# Designing a nanobody against an AsnC-family regulator: a mixed greasy and charged surface

The target is a transcriptional regulator of the AsnC family from Pseudomonadota; the sequence used may be only one of its domains. The site poses a mixed chemical problem. A helix offers Met51, Phe54, Glu55, Thr58, Gln59 and Phe63, so greasy side chains sit beside a negative charge. Neighboring strands add Arg69, Arg70, Phe71, Arg72, Thr73 and Val75, which bring positive charge and exposed backbone. A binder has to cover the hydrophobic parts without leaving the polar groups unsatisfied.

Target sequence: MTFIVMVELERERIDQLDAFRRIVRKEVQVQQCYYVTGEADFTLICTARNMADFEALTQRLFFENANVRRFRTSVVMDRAKVGLSVSTEEE

The binder is a nanobody, numbered here sequentially along its chain rather than by an antibody scheme.

Starting binder sequence: QVQLQESGGGLVQAGGSLRLSCAASGSTDFINFMGWYRQAPGKQREFVAISLDGVPFYAGSVKGRFTISRDNAKNTVYLQMNSLEPEDTAVYYCNVWAGPKRYWGQGTQVTVSA

Modelled complex:
């Protein structure tokens, strides 16, 4: 199962952003993590075997983290296209 | 703080139906996860159904028989349980994710007699 998680932090100083990045980098179930503009601070792409496994992930990353103000989860229903490449050809 | 009020449990014969309700009140910050879990005697608590941002997900054992629905205006989630089997006998727990916290209801007993 694939999940998109939008995370909002309580405190956003550089050291606190870096602390969140360190937690996420240790977590193998977080496939991607983006520092974003808008209402959320980070957007994560997470994977889990099932819903129970995803719940355990949210416990480690969010519910046990005092600096997480809130998070919003979307389940990926279909991976219609996946890629991050940017063309460098200007033809 | 969030308070959860569960209702709708009880005793029913096999093949029967029940509808569970869970109303969330208090500090109902951005609730996008509401769901139902159950625990049978001697077993671990297991996933039954969730409404995640209005999209339903079901355990394989209840798919096609149970329907989760949500009334966002009332912050209430429902579980319609049809074609009940004795194996569905358990305490059913409401679960809600609100802000930085996960909330659990007190549980409601569902008993399905043969």
């Amino acid at each position: 199962m694939t999940f998109i998680v939008m995370v909002e932090l309580e405190r956003e100083r550089i050291d606190q952003l870096d602390a969140f990045r360190r937690i996420v980098r240790k977590e193998v179930q977080v496939q991607q993590c983006y520092y974003v503009t808008g209402e959320a601070d980070f957007t994560l792409i997470c994977t889990a075997r099932n819903m129970a496994d995803f719940e355990a992930l949210t416990q480690r990353l969010f519910f046990e983290n005092a600096n997480v103000r809130r998070f919003r989860t979307s389940v990926v229903m279909d991976r219609a296209k996946v890629g991050l490449s940017v063309s460098t050809e200007e033809e | 703080q969030v308070q959860l009020q569960e209702s709708g449990g009880g005793l029913v014969q096999a093949g029967g139906s029940l509808r569970l309700s869970c109303a969330a009140s208090g500090s109902t910050d951005f609730i996008n996860f509401m769901g139902w879990y159950r625990q049978a005697p001697g077993k671990q608590r297991e996933f039954v159904a969730i409404s995640l941002d209005g999209v339903p997900f079901y355990a394989g054992s209840v798919k096609g028989r149970f329907t989760i629905s949500r009334d966002n205006a009332k912050n209430t989630v429902y579980l319609q349980m049809n074609s009940l089997e004795p194996e569905d006998t358990a305490v059913y727990y409401c679960n809600v994710w609100a802000g930085p916290k996960r909330y659990w209801g007190q549980g409601t007993q569902v008993t399905v007699s043969a």

Nobody has measured binding here: every structure and every outcome below is computed by a structure prediction model.

In the starting model, the binder's CDR3 residue Trp97 covers Phe54, Thr58, Phe63 and Phe71, while Arg102 reaches Glu55 and Thr58. CDR1 and CDR2 lie mostly over the strands. Each design below is compared with the working design at that point.

## D53Q + R102M

In CDR2, Asp53 forms a salt bridge with target Arg72. In CDR3, Arg102 hydrogen-bonds to Thr58 and to the backbone of Glu55, and rests against Phe63. The substitutions bring in glutamine and methionine, both uncharged.

Affinity for the target after D53Q + R102M is predicted to be reduced, so the starting binder remains the working design. Neither new side chain is placed reliably. A likely reason is the loss of charge at both positions, though the pair cannot be separated.

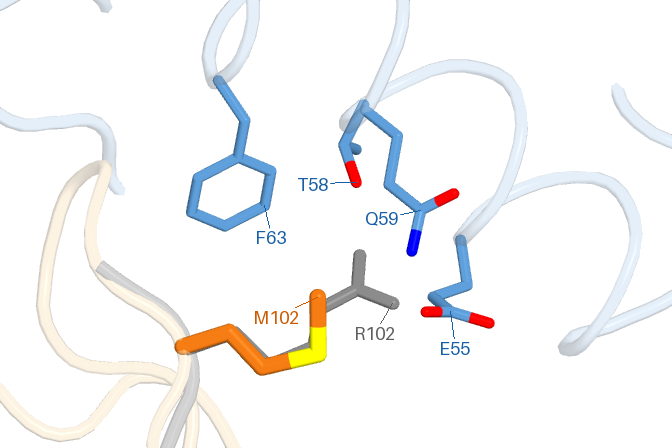
Close-up of R102M in CDR3, with target residues Glu55, Thr58, Gln59 and Phe63. Each close-up shows one of several predicted models, with close polar atoms joined by dashes; the description keeps to bonds found in a majority of the models.

## I50T + L52I + D53P

All three substitutions fall in CDR2. Ile50 covers target Met51, Leu52 lies against Thr73 and Val75, and Asp53 pairs with Arg72.

With I50T + L52I + D53P, the binder may well bind the target less avidly, according to the model. The new contacts are too uncertain to read. Proline cannot replace the charge of Asp53, and threonine is more polar than isoleucine beside Met51; either could contribute.

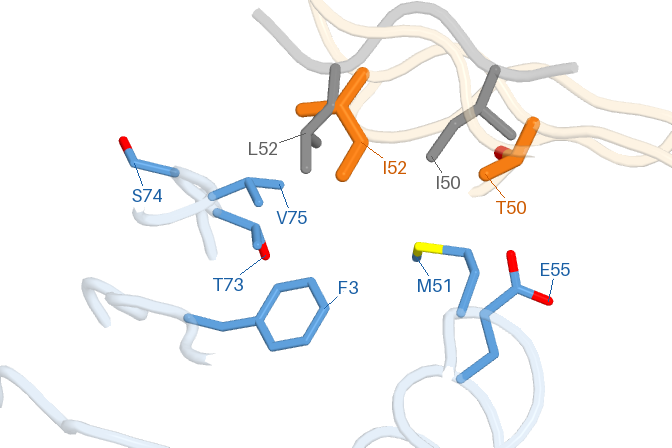
Close-up of L52I and I50T in CDR2, with target residues including Met51, Thr73 and Val75.

## L52Q + W97Y + P100E

Leu52 again faces Thr73 and Val75. Trp97 is the large CDR3 residue over Phe54, Thr58, Phe63 and Phe71, and Pro100 lightly meets Phe63, Val68 and Arg69.

The predicted binding call for L52Q + W97Y + P100E against the target is a loss. No replacement has a dependable position. Tyrosine keeps an aromatic ring but is smaller than tryptophan, which may leave the hydrophobic patch less well covered.

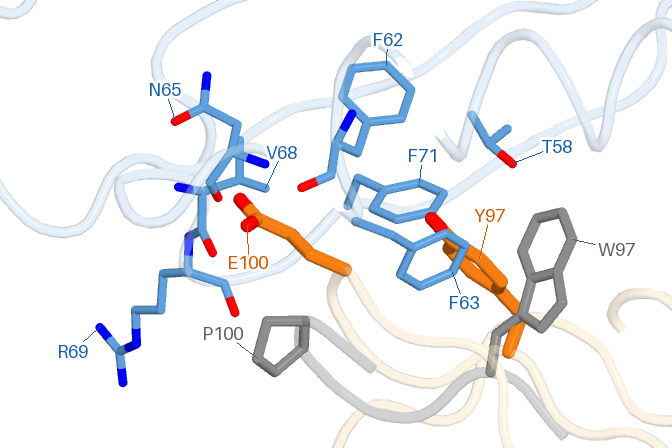
Close-up of W97Y and P100E, laid onto the earlier design's pose, with target residues including Thr58, Phe63, Val68 and Phe71.

## F30L + G99D + R102H

Phe30 in CDR1 lies against target Arg70. Gly99 in CDR3 makes only light contact with Arg69, Arg70 and Phe71, and Arg102 holds its bonds to Glu55 and Thr58.

F30L + G99D + R102H vs. the working design: weaker, by prediction. The contacts are not resolved with confidence. Histidine is a less dependable positive charge than arginine, a plausible handicap near Glu55. The aspartate at 99 brings no visible benefit despite the nearby arginines.

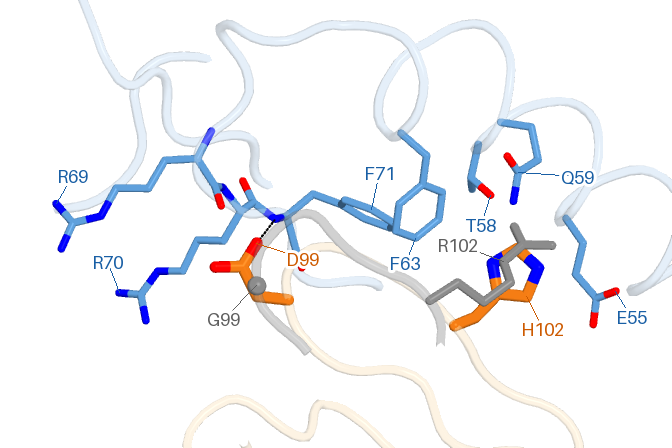
Close-up of R102H and G99D in CDR3, with target residues including Glu55, Thr58, Arg69 and Arg70.

## N32D + L52N + P100A

Asn32 in CDR1 touches Arg72 and hydrogen-bonds to the backbone of Thr73. Leu52 covers Thr73 and Val75, and Pro100 has its light contact near Val68. The substitutions are aspartate, asparagine and alanine.

Binding to the target is what is examined for the N32D + L52N + P100A variant, and the predicted result is a gain over the working design. All three substitutions carry forward. Asp32 keeps the backbone bond and adds a further hydrogen bond to Thr73; Asn52 bonds to the Thr73 backbone while still touching Val75; Ala100 settles on Val68. Phe33 and Gly99 also gain contacts, the latter a backbone-to-backbone bond with Phe71. Better polar matching around Thr73 is a reasonable inference, but the credit is shared.

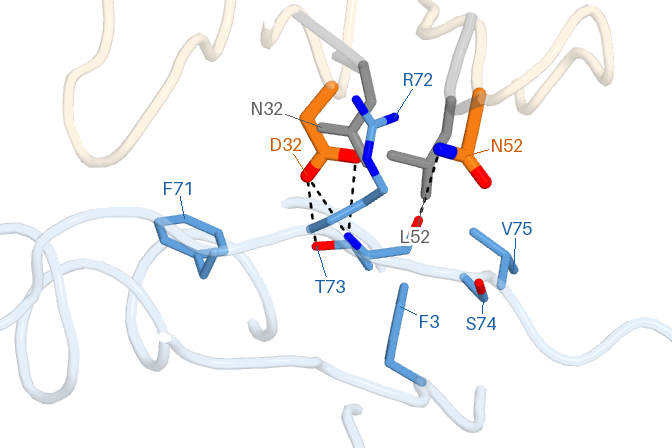
Close-up of N32D and L52N, with target residues including Arg72, Thr73 and Val75.

## D32Y + G99Q + K101V

Asp32 now contacts Arg72 and Thr73, with hydrogen bonds to the latter. Gly99 pairs its backbone with that of Phe71, and Lys101 grazes Phe63.

Affinity for the target after D32Y + G99Q + K101V is predicted to be greatly reduced, and the working design stands. The model gives no trustworthy placement for the new side chains. Bulk at both 32 and 99 may disturb the close fit to the strand.

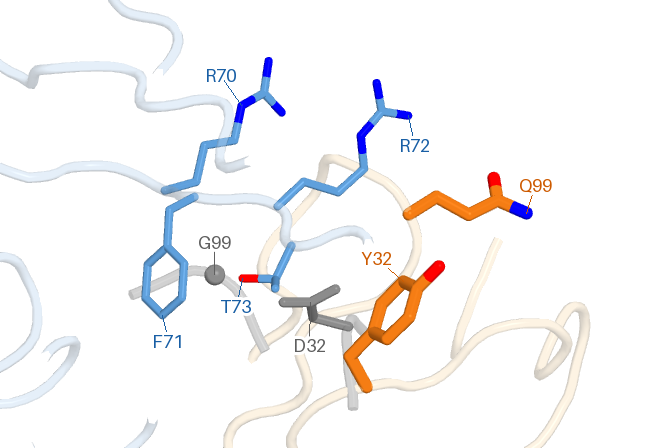
Close-up of D32Y and G99Q, with target residues Arg70, Phe71, Arg72 and Thr73.

## F30P + A100S

Phe30 lies on Arg70, and Ala100 on Val68. Proline and serine take their places.

With F30P + A100S, the binder may well bind the target less avidly in the model's view. The modelled contacts are unclear. Proline removes an aromatic ring beside Arg70, and serine puts a polar group beside Val68; the result does not say which matters more.

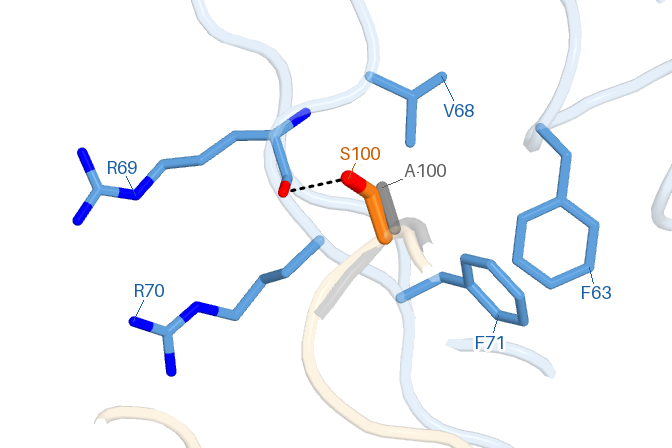
Close-up of A100S in CDR3, with target residues including Phe63, Val68 and Phe71.

## I50Y + W97N

Ile50 covers Met51. Trp97 spans Phe54, Glu55, Thr58 and Phe71. Tyrosine and asparagine replace them.

The predicted binding call for I50Y + W97N against the target is a loss. Here the contacts are legible: Tyr50 keeps Met51 and gains a hydrogen bond to Glu55, while Asn97 bonds to Glu55 and touches Phe63 but gives up Phe54, Thr58 and Phe71. The new polar bonds probably do not repay the lost hydrophobic coverage.

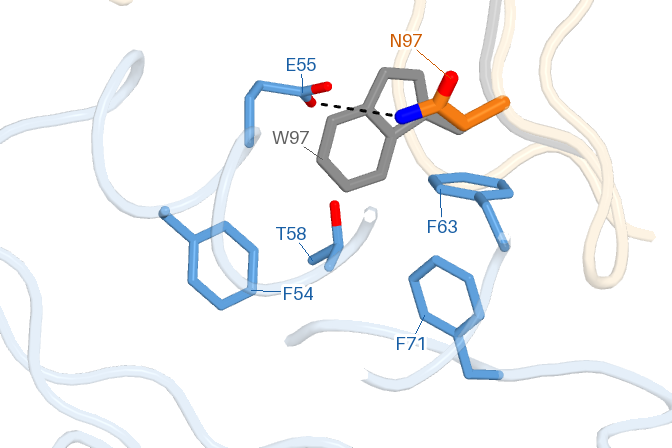
Close-up of W97N in CDR3, with target residues including Phe54, Glu55, Phe63 and Phe71.

## N52D + W97Q

Asn52 hydrogen-bonds to the Thr73 backbone and touches Val75; Trp97 holds the same broad patch as before.

N52D + W97Q vs. the working design: much weaker, by prediction. Neither replacement settles into a reliable position. Glutamine lacks the aromatic surface of tryptophan, a likely cost, while the share due to the added charge at 52 is unknown.

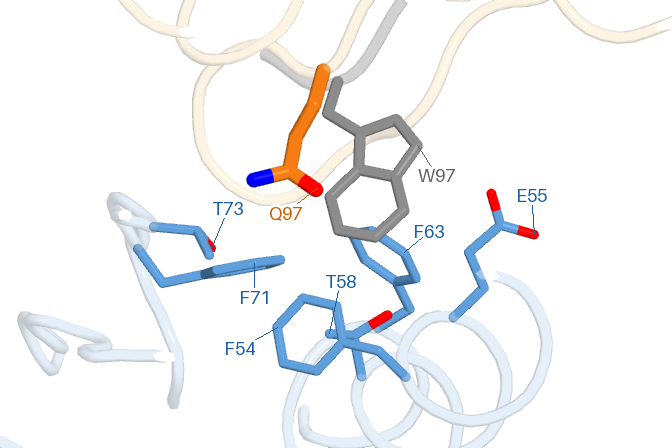
Close-up of W97Q in CDR3, with target residues including Phe54, Glu55, Thr58 and Phe71.

## N52F + K101I

Asn52 keeps its bond to the Thr73 backbone and its contact with Val75. Lys101 only grazes Phe63.

Binding to the target is what is examined for the N52F + K101I variant, and the predicted result is a loss relative to the working design. The new contacts remain unresolved. Phenylalanine is larger and its side chain cannot hydrogen-bond, which may explain part of the drop.

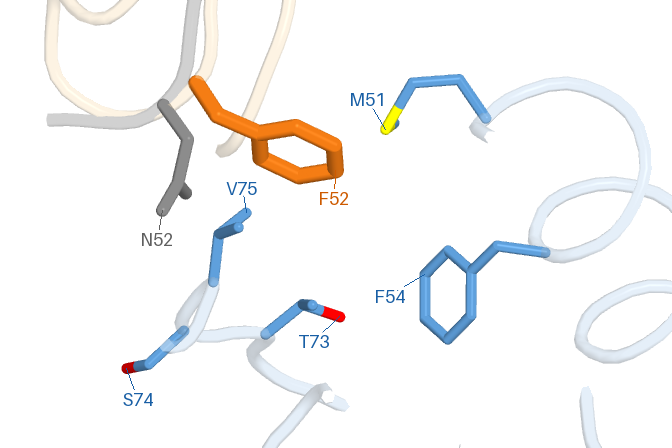
Close-up of N52F in CDR2, with target residues including Met51, Thr73 and Val75.

## D29W + W97L + R102D

Asp29 in CDR1 lightly meets Arg72. Trp97 covers its hydrophobic patch, and Arg102 forms a salt bridge with Glu55, hydrogen-bonds to Gln59 and touches Phe63.

Affinity for the target after D29W + W97L + R102D is predicted to fall sharply. The altered contacts cannot be trusted in detail. Aspartate at 102 sets negative charge near the negative Glu55, a plausible source of repulsion, but the other two changes may share the blame.

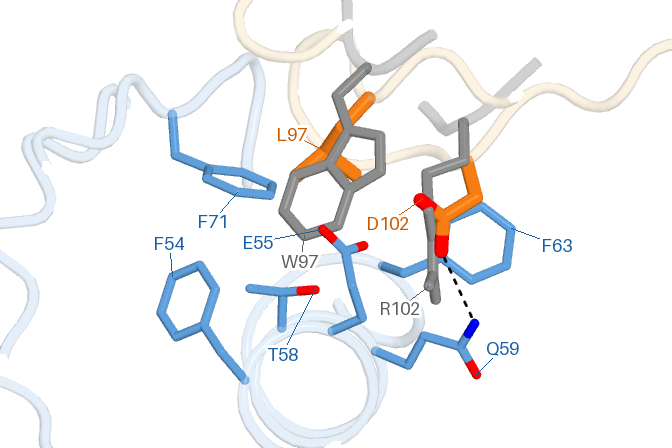
Close-up of W97L and R102D in CDR3, with target residues including Phe54, Glu55, Gln59 and Phe63.

## N52L + A100Y + R102V

Asn52 serves the Thr73 backbone, Ala100 sits on Val68, and Arg102 pairs with Glu55. N52L restores the starting residue at that position.

With N52L + A100Y + R102V, the binder may well bind the target far less avidly, as modelled. No clear contacts emerge. Valine cannot form the salt bridge to Glu55, and tyrosine is much bulkier than alanine; both are likely costs.

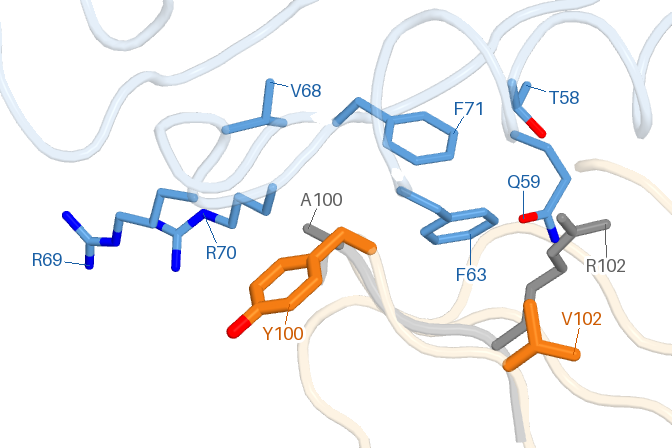
Close-up of A100Y and R102V in CDR3, with target residues including Gln59, Phe63, Val68 and Phe71.

## F30L + G99T + R102S

Phe30 lies on Arg70, Gly99 makes its backbone bond with Phe71, and Arg102 holds Glu55 and Gln59.

The predicted binding call for F30L + G99T + R102S against the target is a large loss. The model leaves all three new residues without a firm pose. Serine is polar but uncharged, so losing the attraction to Glu55 is a likely contributor.

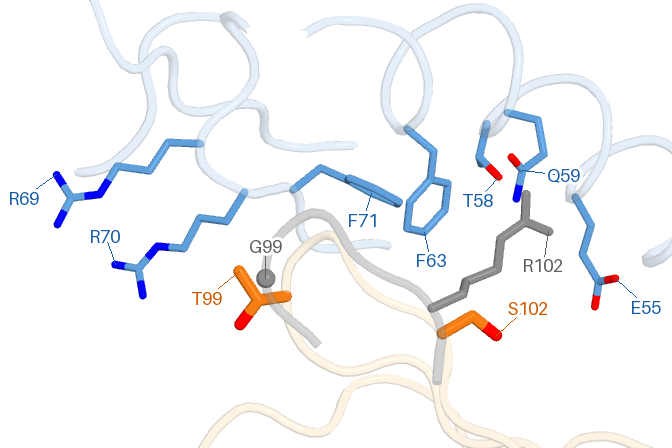
Close-up of R102S and G99T in CDR3, with target residues including Glu55, Gln59, Arg70 and Phe71.

## D32A + N52K

Asp32 and Asn52 both hydrogen-bond to Thr73; Asp32 also touches Arg72, and Asn52 touches Val75.

D32A + N52K vs. the working design: much weaker, by prediction. The replacement contacts are not dependable. Alanine has no side-chain group for hydrogen bonding, and lysine adds length and charge at 52, so polar matching at Thr73 probably suffers.

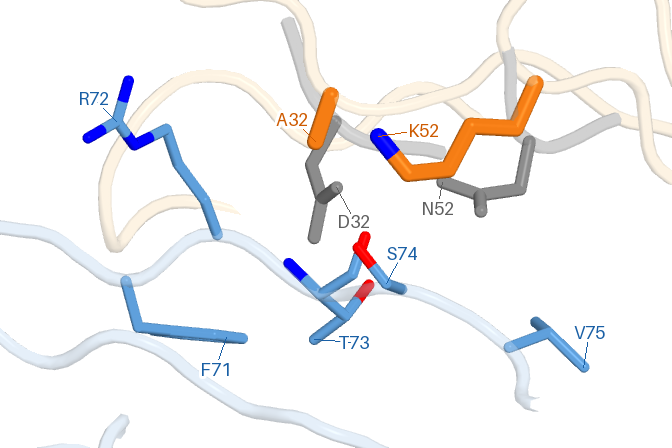
Close-up of N52K and D32A, with target residues including Arg72, Thr73 and Val75.

## D32Q + R102K

Asp32 bonds to Thr73 and touches Arg72. Arg102 pairs with Glu55, bonds to Gln59 and touches Phe63. Glutamine and lysine replace them.

Binding to the target is what is examined for the D32Q + R102K variant, and the predicted result is near parity with the working design, which is kept unchanged. Gln32 retains the bonds to Thr73 and adds contact with Phe71; Lys102 retains the salt bridge and the Gln59 bond. Preserved polar contacts at both positions fit this outcome.

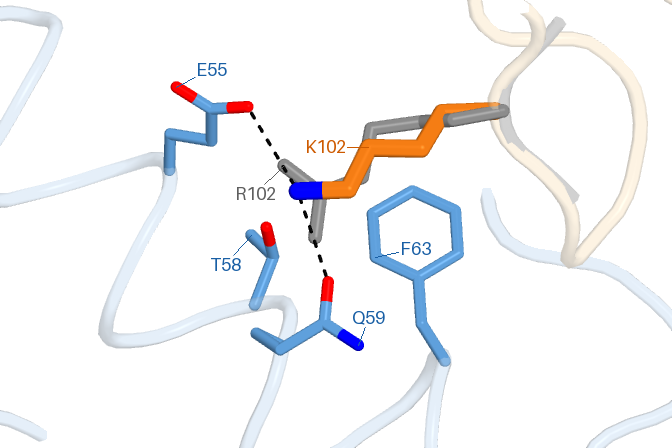
Close-up of R102K in CDR3, with target residues Glu55, Thr58, Gln59 and Phe63.

## G54D + R102K

Gly54 in CDR2 has no steady contact with the target. Arg102 has the Glu55, Gln59 and Phe63 contacts described above. Asp32 is present here.

Affinity for the target after G54D + R102K is predicted to be greatly improved, and both substitutions carry forward. Lys102 keeps the salt bridge, but Asp54 still has no steady contact. Phe57 and Trp97 both gain Met51, while Phe33, Tyr37 and Phe47 each lose a contact. These shifts do not fully explain so large a gain, and G54D has not been isolated.

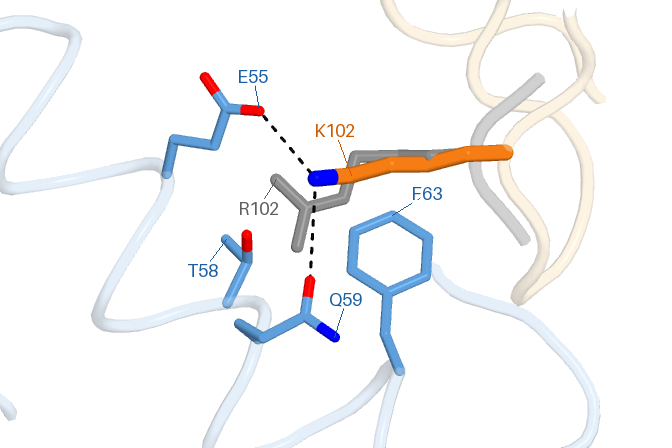
Close-up of R102K in CDR3, with target residues Glu55, Thr58, Gln59 and Phe63.

## F30L + G99L

Phe30 lies on Arg70, and Gly99 shares a backbone bond with Phe71. Both become leucine.

With F30L + G99L, the binder may well bind the target far less avidly, on the model's estimate. The new contacts are not well defined. A bulky side chain at 99 may disturb the close backbone pairing, while losing the ring at 30 could add to the cost.

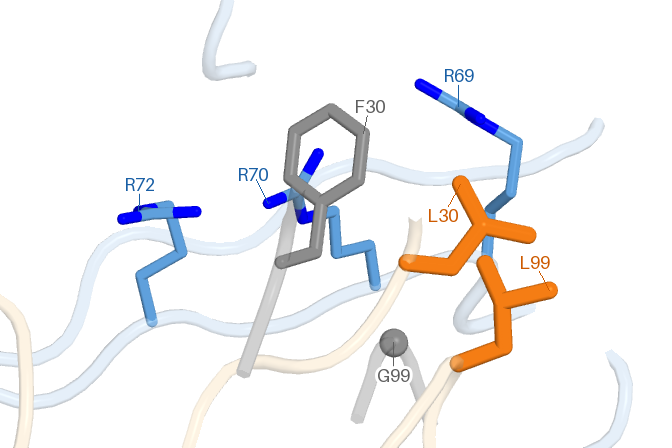
Close-up of G99L and F30L, with target residues Arg69, Arg70 and Arg72.

## F30L + D32T + F57I

Phe30 meets Arg70, Asp32 bonds to Thr73, and Phe57 in CDR2 covers Met1, Met51 and Val75.

The predicted binding call for F30L + D32T + F57I against the target is a large loss. None of the three replacements is confidently positioned. Isoleucine stays hydrophobic but lacks the aromatic ring, so reduced coverage is one possible reason among three changes.

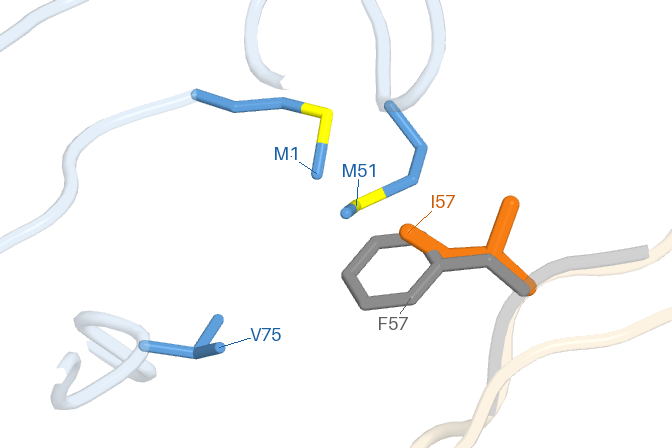
Close-up of F57I in CDR2, laid onto the earlier design's pose, with target residues Met1, Met51 and Val75.

## D29W + I31Q

Asp29 hydrogen-bonds to Arg72 through its own backbone, and Ile31 makes slight contact with the same arginine.

D29W + I31Q vs. the working design: much weaker, by prediction. Trp29 and Gln31 find no steady contact. Phe30 loses Arg70, Phe33 loses Phe54 and Asn52 loses Val75, although Tyr37, Phe47 and Phe57 gain contacts. Trp29's bulk may unsettle the loop.

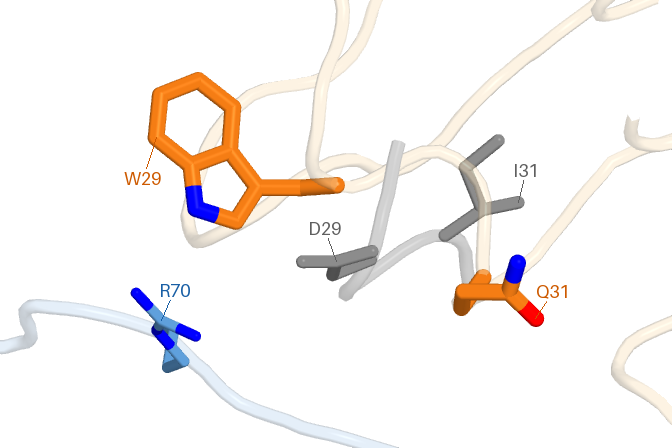
Close-up of D29W and I31Q in CDR1, with target residue Arg70.

## The best design overall

The final working design carries N32D, L52N, G54D, P100A and R102K, and is predicted to bind far better than the start. Confidence in its modelled interface is moderate.

Final binder sequence: QVQLQESGGGLVQAGGSLRLSCAASGSTDFIDFMGWYRQAPGKQREFVAISNDDVPFYAGSVKGRFTISRDNAKNTVYLQMNSLEPEDTAVYYCNVWAGAKKYWGQGTQVTVSA

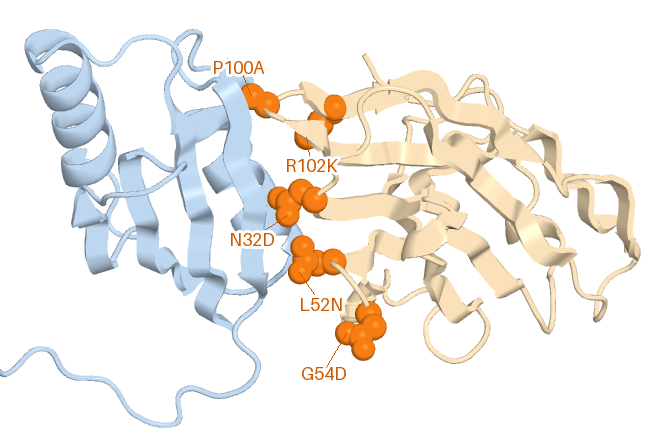
The whole final complex, target pale blue and binder pale orange, with side chains that differ from the start as orange spheres.

## What this target wants from a binder

The predictions favor a large aromatic at 97, where tryptophan covers the hydrophobic patch around Phe54, Thr58 and Phe71; tyrosine, leucine, asparagine and glutamine all appear in weaker designs. They also favor a full positive charge at 102, facing Glu55. Lysine and arginine both serve, while neutral or negative residues and histidine accompany losses.

Near Thr73, position 32 suits aspartate or glutamine, and position 52 suits asparagine. Alanine, threonine and tyrosine at 32, and larger or charged residues at 52, are best avoided. Along the strand, glycine at 99 and alanine at 100 keep the contact close; every bulkier residue tried at 99 comes with a loss, as do serine and tyrosine at 100. Phenylalanine is favored at 30 beside Arg70 and, on a single trial, at 57.

Most of these lessons rest on combined substitutions, so they are leads rather than isolated effects. G54D most needs testing alone: it arrives with the largest predicted gain, yet has no contact to explain it.